Designing a nanobody against ribosomal protein bL21

An aspartate stands out at this site, a negative charge in a strand beside a patch of leucines and valines. The target is large ribosomal subunit protein bL21 from the Parcubacteria group, possibly a single domain of it.

Target sequence: MLAVIKTGGKQYKVSPNDKIKIEKIDQEEGSEVVFEDVLLLDNEKEVLIGTPRVEGAKVVAKIIKQARYPKVMTYKFKPKKRYKLKQGHKQYYTEIQITEIKN

Starting nanobody: QVQLQESGGGLVQAGGSLRLSCAASGSLSGLYANGWYRQAPGKEREFVAAIAWNDRITYADSVKGRFTISRDNAKNTVYLQMNSLKPEDTAVYYCAVLLLGGYFLIYWGQGTQVTVSS

Here is the predicted structure of the unmutated complex.
């Protein structure tokens, strides 16, 4: 069982029980989230291609963690850098576990 | 960069047959599936048939037993044989190529008109 979902402007290839990091979703850890932007569904009998979505398809996941990536470091041999846009900026993400892929 | 060229559409009487072809060119790295879809005036595009990279075939219920999808990998061409055509099969038929490598990509053809008269 495989699906491709689109969320936060990015695509993710997912199967049941996968843990993935996605663009942040403002929901509490332990919450259930449902993705309806399913671009591809392969349930091992059928391959369904979205037009642009696979109608009726849903991917269900549980939010495991709301976190930040490690700090992004910039190179120091360019001393005239814009200070706060490049150095120390942290990116947030949501870690989810796929619980079910249904059509 | 995939380019799709459909052919074989036209006007046919009910009970007749047509064979659609879809020739693909360009980079097909990561080919996951080929598909046929159709769209009648005033309706949404609907699934007709698909053939996966491992030759799994799926048909819409409305065409089972009448339509056959096939693929010639040497020619990068997918076919849709349409037999026992009905007026309700009238639509623009689109082929699709699905690539799944680092990113999911769908390419669509321009469409070919199929008209089935009673």
């Amino acid at each position: 069982m495989l699906a491709v979902i689109k969320t936060g402007g990015k695509q993710y290839k997912v199967s049941p029980n996968d843990k993935i990091k996605i663009e942040k979703i403002d929901q509490e850890e332990g919450s259930e989230v449902v993705f309806e932007d399913v671009l591809l569904l392969d349930n091992e009998k059928e391959v369904l291609i979205g037009t642009p979505r696979v109608e009726g398809a849903k991917v269900v996941a549980k939010i495991i963690k709301q976190a930040r990536y490690p700090k992004v470091m910039t190179y120091k041999f360019k001393p005239k850098k814009r200070y706060k846009l490049k150095q120390g900026h942290k990116q947030y993400y949501t870690e989810i576990q796929i619980t079910e892929i249904k059509n | 960069q995939v380019q799709l060229q459909e052919s074989g559409g036209g006007l046919v009487q009910a009970g007749g047959s047509l064979r659609l072809s879809c020739a693909a060119s360009g980079s097909l790295s990561g080919l996951y599936a080929n598909g046929w879809y159709r769209q009648a005036p005033g309706k949404e595009r609907e699934f007709v048939a698909a053939i996966a990279w491992n030759d799994r075939i799926t048909y819409a219920d409305s065409v089972k037993g009448r339509f056959t999808i096939s693929r010639d990998n040497a020619k990068n061409t997918v076919y849709l044989q349409m037999n026992s055509l009905k007026p309700e099969d009238t639509a623009v038929y689109y082929c699709a190529v699905l690539l799944l490598g680092g990113y999911f990509l769908i390419y669509w053809g321009q469409g070919t008109q199929v008209t089935v008269s009673s």

Residues are numbered sequentially, not by an antibody scheme. Every structure and binding outcome here is a computer prediction, and none is measured. Each round mutates the template, the best design so far, and is compared with it.

1. Problem: What does L100V do in CDR3? Solution: Predicted affinity falls, so the template stays. L100 rests against target V4 and K13, while the valine variant has no reliable placement. The shorter side chain may fail to reach them.

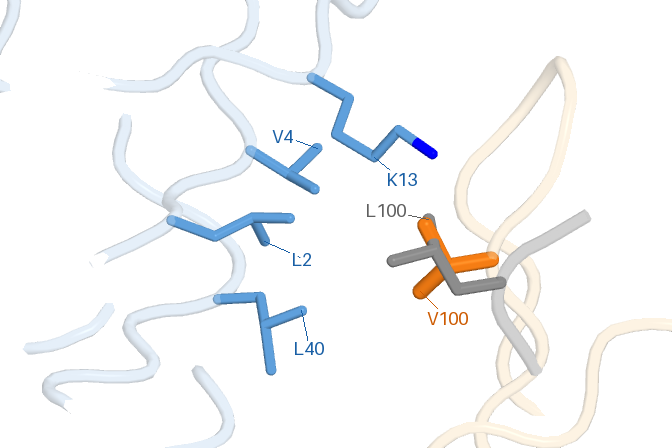
L100V near target V4 and K13, with the old side chain gray, the new one orange and target residues blue. Only one of the repeated predictions is pictured each time, with dashes for its possible hydrogen bonds; a bond that most other predictions lack is treated as absent in the text.

2. Problem: How does Y32I/L98R, in CDR1 and CDR3, fare? Solution: It lowers predicted affinity and is dropped. Y32 lies against target L40, D42 and V47 and hydrogen-bonds to D42, while L98 touches target I49. Isoleucine cannot make that bond, and arginine brings charge to a nonpolar contact. The variant's pose is uncertain, and either mutation could be responsible.

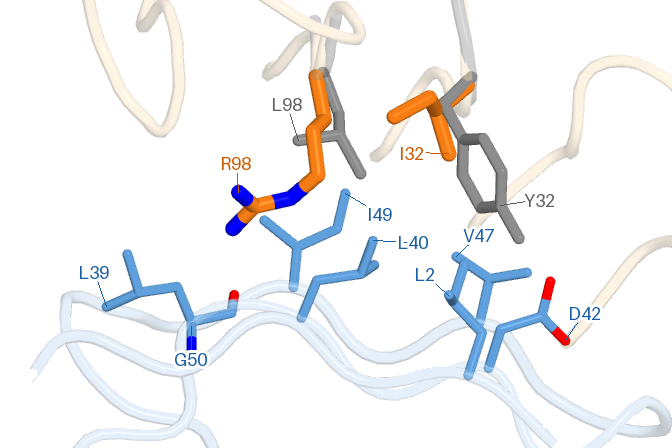
Y32I/L98R near target L40, D42 and I49.

3. Problem: What about Y32R? Solution: Predicted affinity falls sharply, and no dependable pose emerges. Arginine could in principle pair with target D42, but it probably cannot replace the tyrosine ring against L40 and V47. Y32 stays.

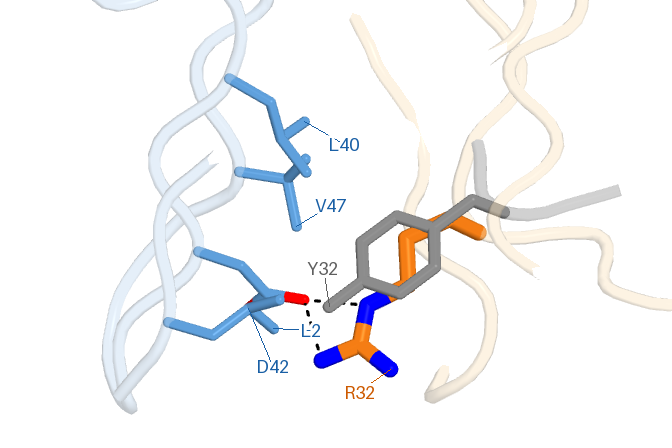
Y32R near target L40, D42 and V47.

4. Problem: What follows from Y32H/F104Q? Solution: The pair is set aside after a fall in predicted affinity. In CDR3, F104 covers target V4, L39 and L40, and its backbone hydrogen-bonds to target Q11. Both replacements are smaller and more polar, but with the pose unresolved their effects cannot be separated.

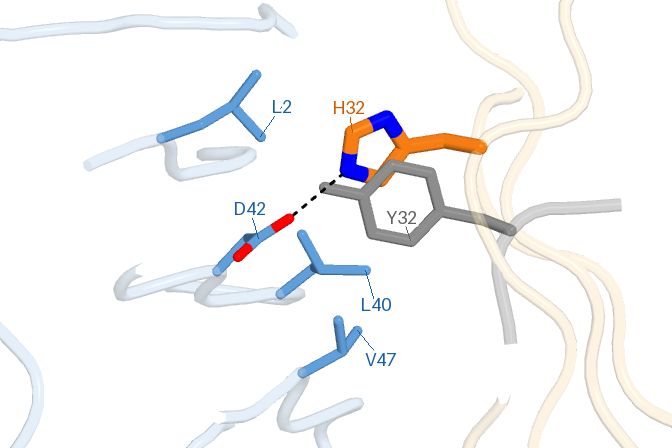
Y32H near target L40, D42 and V47.

5. Problem: How does R56I/L100M compare with the template? Solution: Predicted affinity falls, and neither mutation is kept. R56, in CDR2, forms a salt bridge with target D42 and touches target E44. Isoleucine cannot supply that charge, though methionine at 100 may also contribute. The model cannot place this variant with certainty.

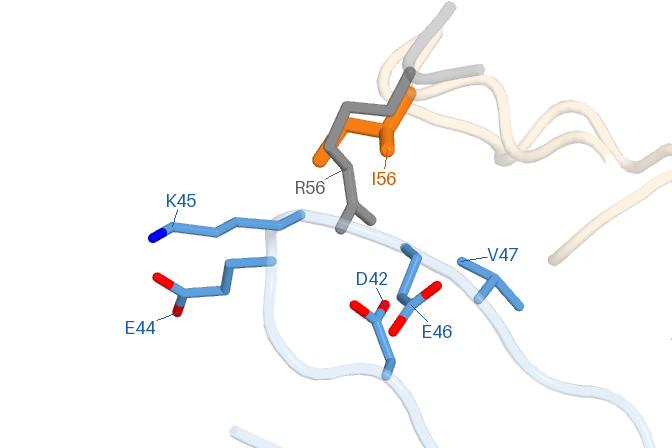
R56I near target D42 and E44.

6. Problem: What happens with A50Y/R56Y in CDR2? Solution: Predicted affinity holds about level, so the template stands. A50 only grazes target V47, whereas Y50 hydrogen-bonds to the backbone of target V47 and I49 and leans on I49. Y56 gives up the salt bridge and lies along target E46, V47 and L48, while binder W53 gains a hydrogen bond to D42. Framework Y37 stops resting on target I49 and T51, so gains and losses may cancel.

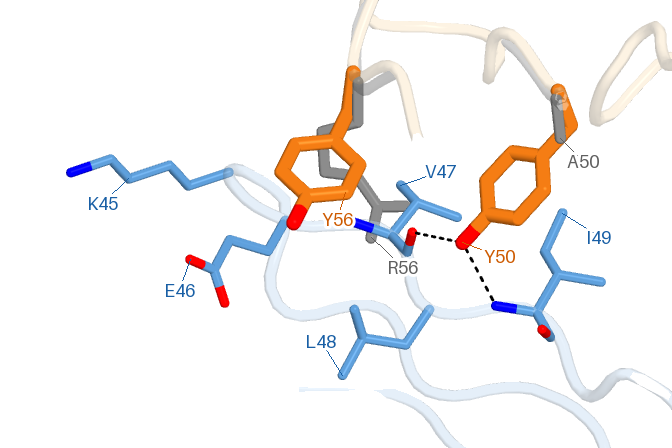
A50Y/R56Y near target E46, V47, L48 and I49.

7. Problem: What is the effect of T58S in CDR2? Solution: There is little change in predicted affinity, and T58 stays. Serine keeps threonine's contact with target E46 and adds a hydrogen bond to the target V47 backbone. That bond may merely replace one to water.

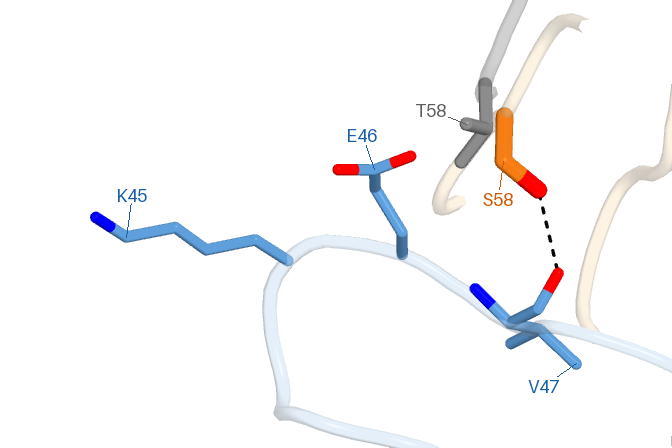
T58S near target E46 and V47.

8. Problem: And T58N/L100Y? Solution: Predicted affinity is about the same, and the template is retained. N58 makes the same contacts as serine. Y100 only brushes target K13 and lacks leucine's contact with V4. Binder Y32 also stops resting on target D42, and F104 on target L39. These changes may offset each other.

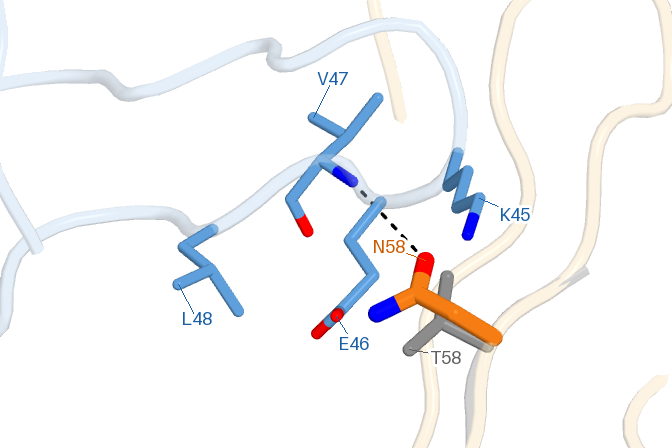
T58N near target E46 and V47.

9. Problem: What does Y103W do in CDR3? Solution: It leaves predicted affinity essentially unchanged and is not adopted. Y103 just skims target Q11, and W103 makes no lasting contact. Neither ring appears to contribute much.

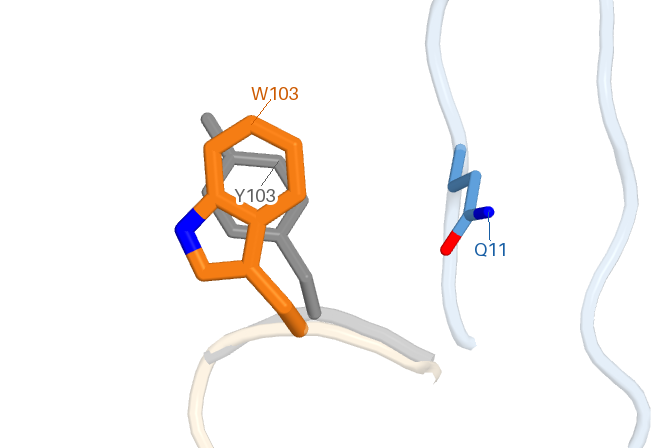
Y103W near target Q11.

10. Problem: How does L98K fare? Solution: Predicted affinity falls steeply, so L98 remains. Leucine meets target I49, one nonpolar side chain against another, while the lysine variant finds no trustworthy pose. Burying a charge here is probably costly.

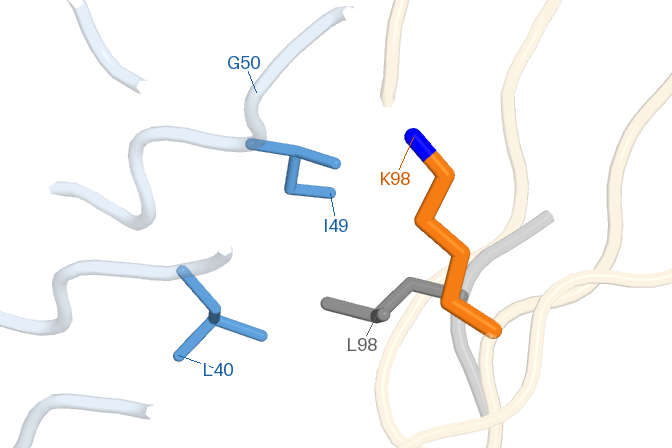
L98K near target L40 and I49.

11. Problem: What comes of F104N? Solution: Predicted affinity hardly moves, and the template stays. N104 loses all of phenylalanine's steady contacts, and the nanobody shifts. Binder Y32 leaves target L40 and V47, but framework Y37 hydrogen-bonds to the target V47 backbone and framework F47 meets target E46 and V47. The new arrangement may compensate for the missing ring.

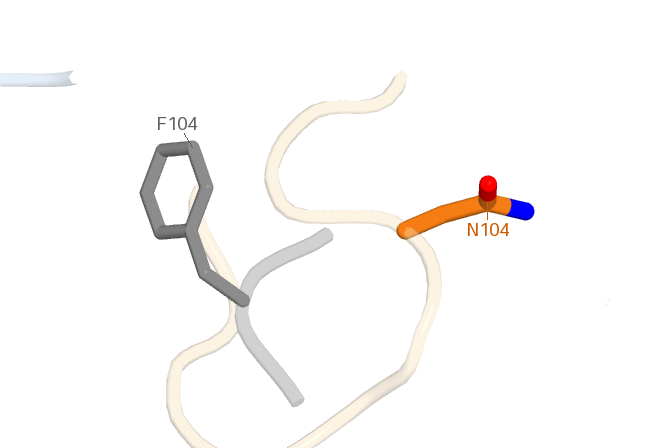
Close-up of F104N.

12. Problem: What about L98D? Solution: A large fall in predicted affinity keeps L98 in place. No credible pose replaces the one with leucine against target I49. Both charges fare badly here, which suggests a need for a nonpolar side chain.

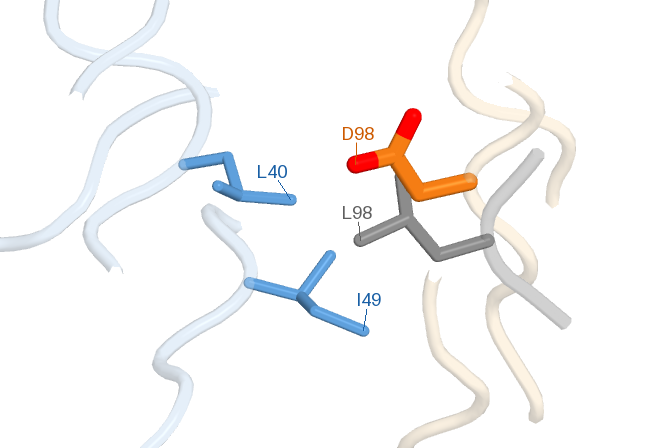
L98D near target L40 and I49.

13. Problem: What does R56L do? Solution: Predicted affinity falls, and R56 stays. Leucine cannot form the salt bridge to target D42, and the pose becomes uncertain. The bridge probably matters unless other contacts make up for it, as they may in round 6.

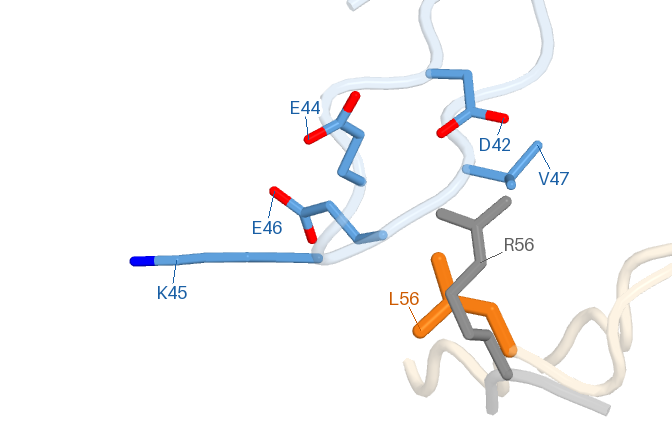
R56L near target D42 and E44.

14. Problem: What happens with S29D in CDR1? Solution: Predicted affinity stays about level, as does the template's sequence. Neither side chain steadily touches the target, so the added charge probably has little to act on.

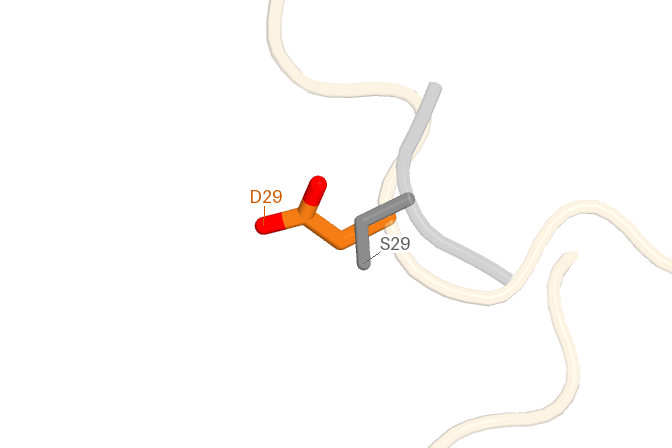
Close-up of S29D.

15. Problem: How does Y103E fare? Solution: Predicted affinity rises sharply, and this becomes the template. Glutamate settles against target Q11, which tyrosine only skims, and its polar end plausibly suits the glutamine. Framework Y37 gains a hydrogen bond to the target V47 backbone, and framework F47 reaches target E46 and V47. Binder Y32 leaves target V47, Y37 leaves target T51, and T58 leaves target E46. Round 11 gains the same framework contacts without benefit, so the contacts do not fully explain the rise.

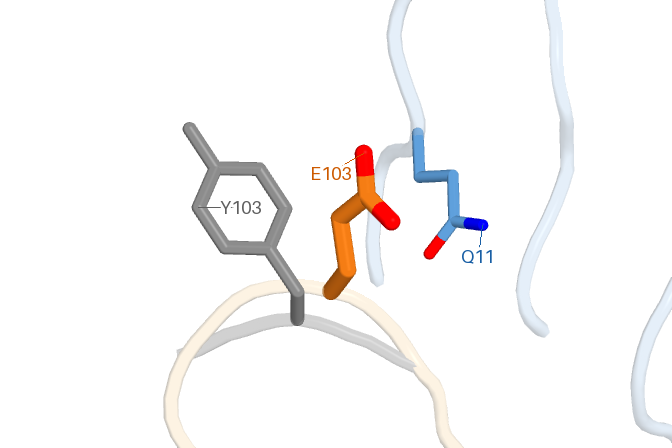
Y103E near target Q11.

16. Problem: What does I106F do in CDR3? Solution: Predicted affinity falls a long way, and the Y103E template stands. I106 sits against target I49, while the phenylalanine variant cannot be placed reliably. The ring may be too bulky for this space.

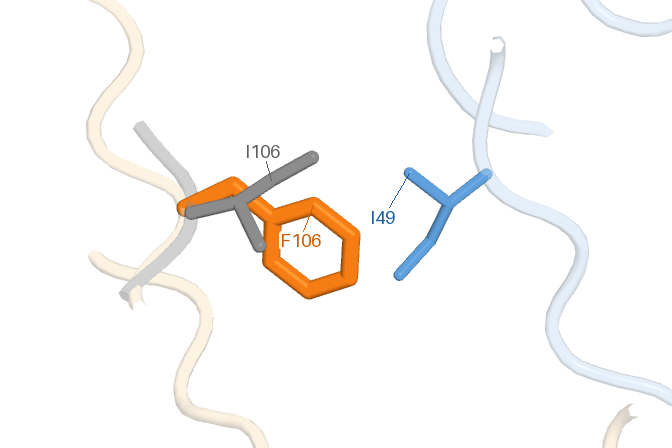
I106F near target I49.

17. Problem: What follows from T58I? Solution: Predicted affinity rises, and I58 joins E103 in the template. Threonine now lies against target E44 and K45, and isoleucine keeps both contacts. With no new partner, the reason is unclear, though a more nonpolar side chain may better cover the carbon stretches of those charged residues.

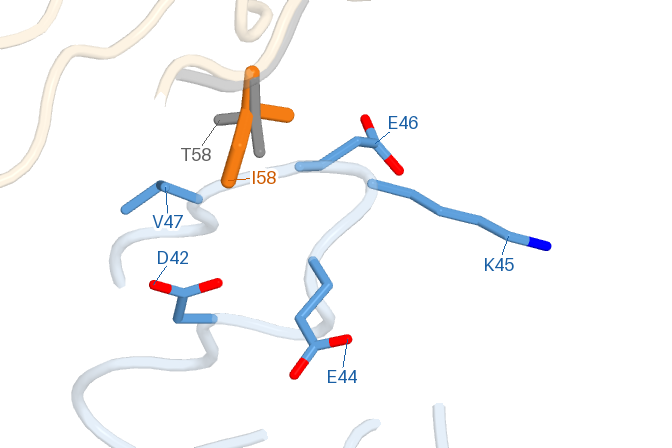
T58I near target E44 and K45.

18. Problem: What about I57P in CDR2? Solution: The mutation is dropped because predicted affinity falls. Neither residue steadily touches the target, but both neighbors suffer: R56 loses its salt bridge to target D42, and I58 its contact with target E44. Proline probably distorts the backbone that positions them.

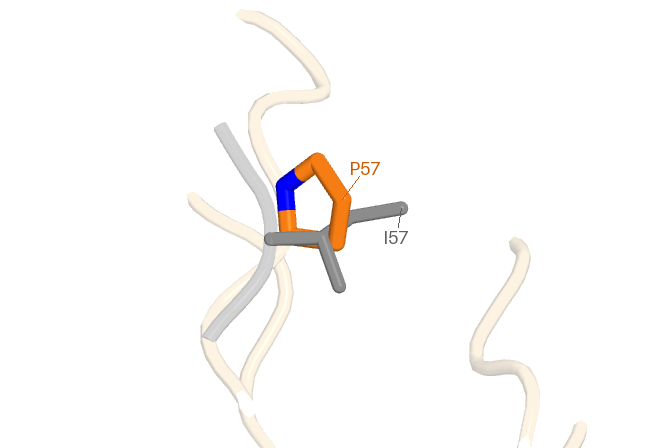
Close-up of I57P.

19. Problem: How does F104L/I106V compare? Solution: Predicted affinity rises, and both mutations enter the template. L104 keeps the backbone hydrogen bond to target Q11 and the contacts with L39 and L40, but gives up V4. V106 still meets target I49. Smaller nonpolar side chains may let CDR3 sit more comfortably, though neither mutation can be credited alone.

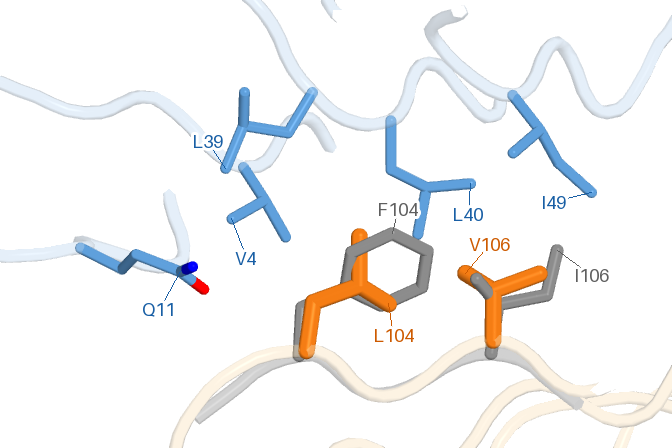
F104L/I106V near target Q11, L39, L40 and I49.

The best design overall is T58I/Y103E/F104L/I106V. Its predicted affinity is far above that of the starting nanobody, and the model is confident about its interface.

Final nanobody: QVQLQESGGGLVQAGGSLRLSCAASGSLSGLYANGWYRQAPGKEREFVAAIAWNDRIIYADSVKGRFTISRDNAKNTVYLQMNSLKPEDTAVYYCAVLLLGGELLVYWGQGTQVTVSS

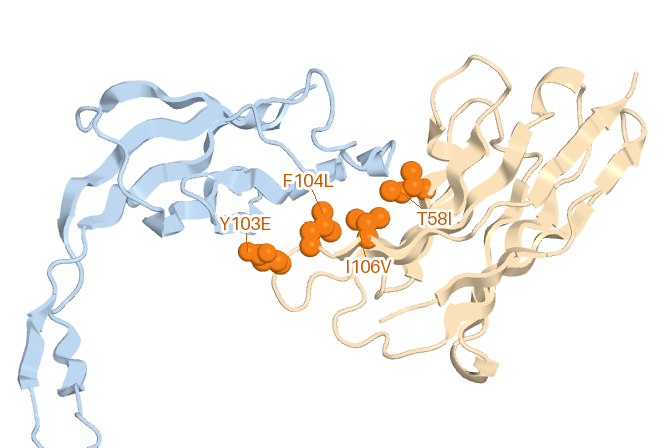
The final complex, with the target pale blue, the binder pale orange and the mutated side chains as orange spheres.

What does this target want? At target D42, the predictions favor two partners: Y32, which hydrogen-bonds to it while covering target L2 and L40, and R56, which forms a salt bridge. On the nonpolar strands they favor moderately sized aliphatic side chains, with L98 and V106 at target I49, L100 at V4 and K13, and L104 at L39 and L40. They also favor glutamate at binder position 103, beside target Q11, and isoleucine at 58, against target E44 and K45. Framework Y37, F47 and W108 add aromatic contacts along the target stretch from E46 to I49.

The predictions disfavor a charge at binder position 98, arginine at 32, phenylalanine at 106, valine at 100, leucine at 56 and proline at 57. An extra hydrogen bond from position 58 brings no evident predicted gain.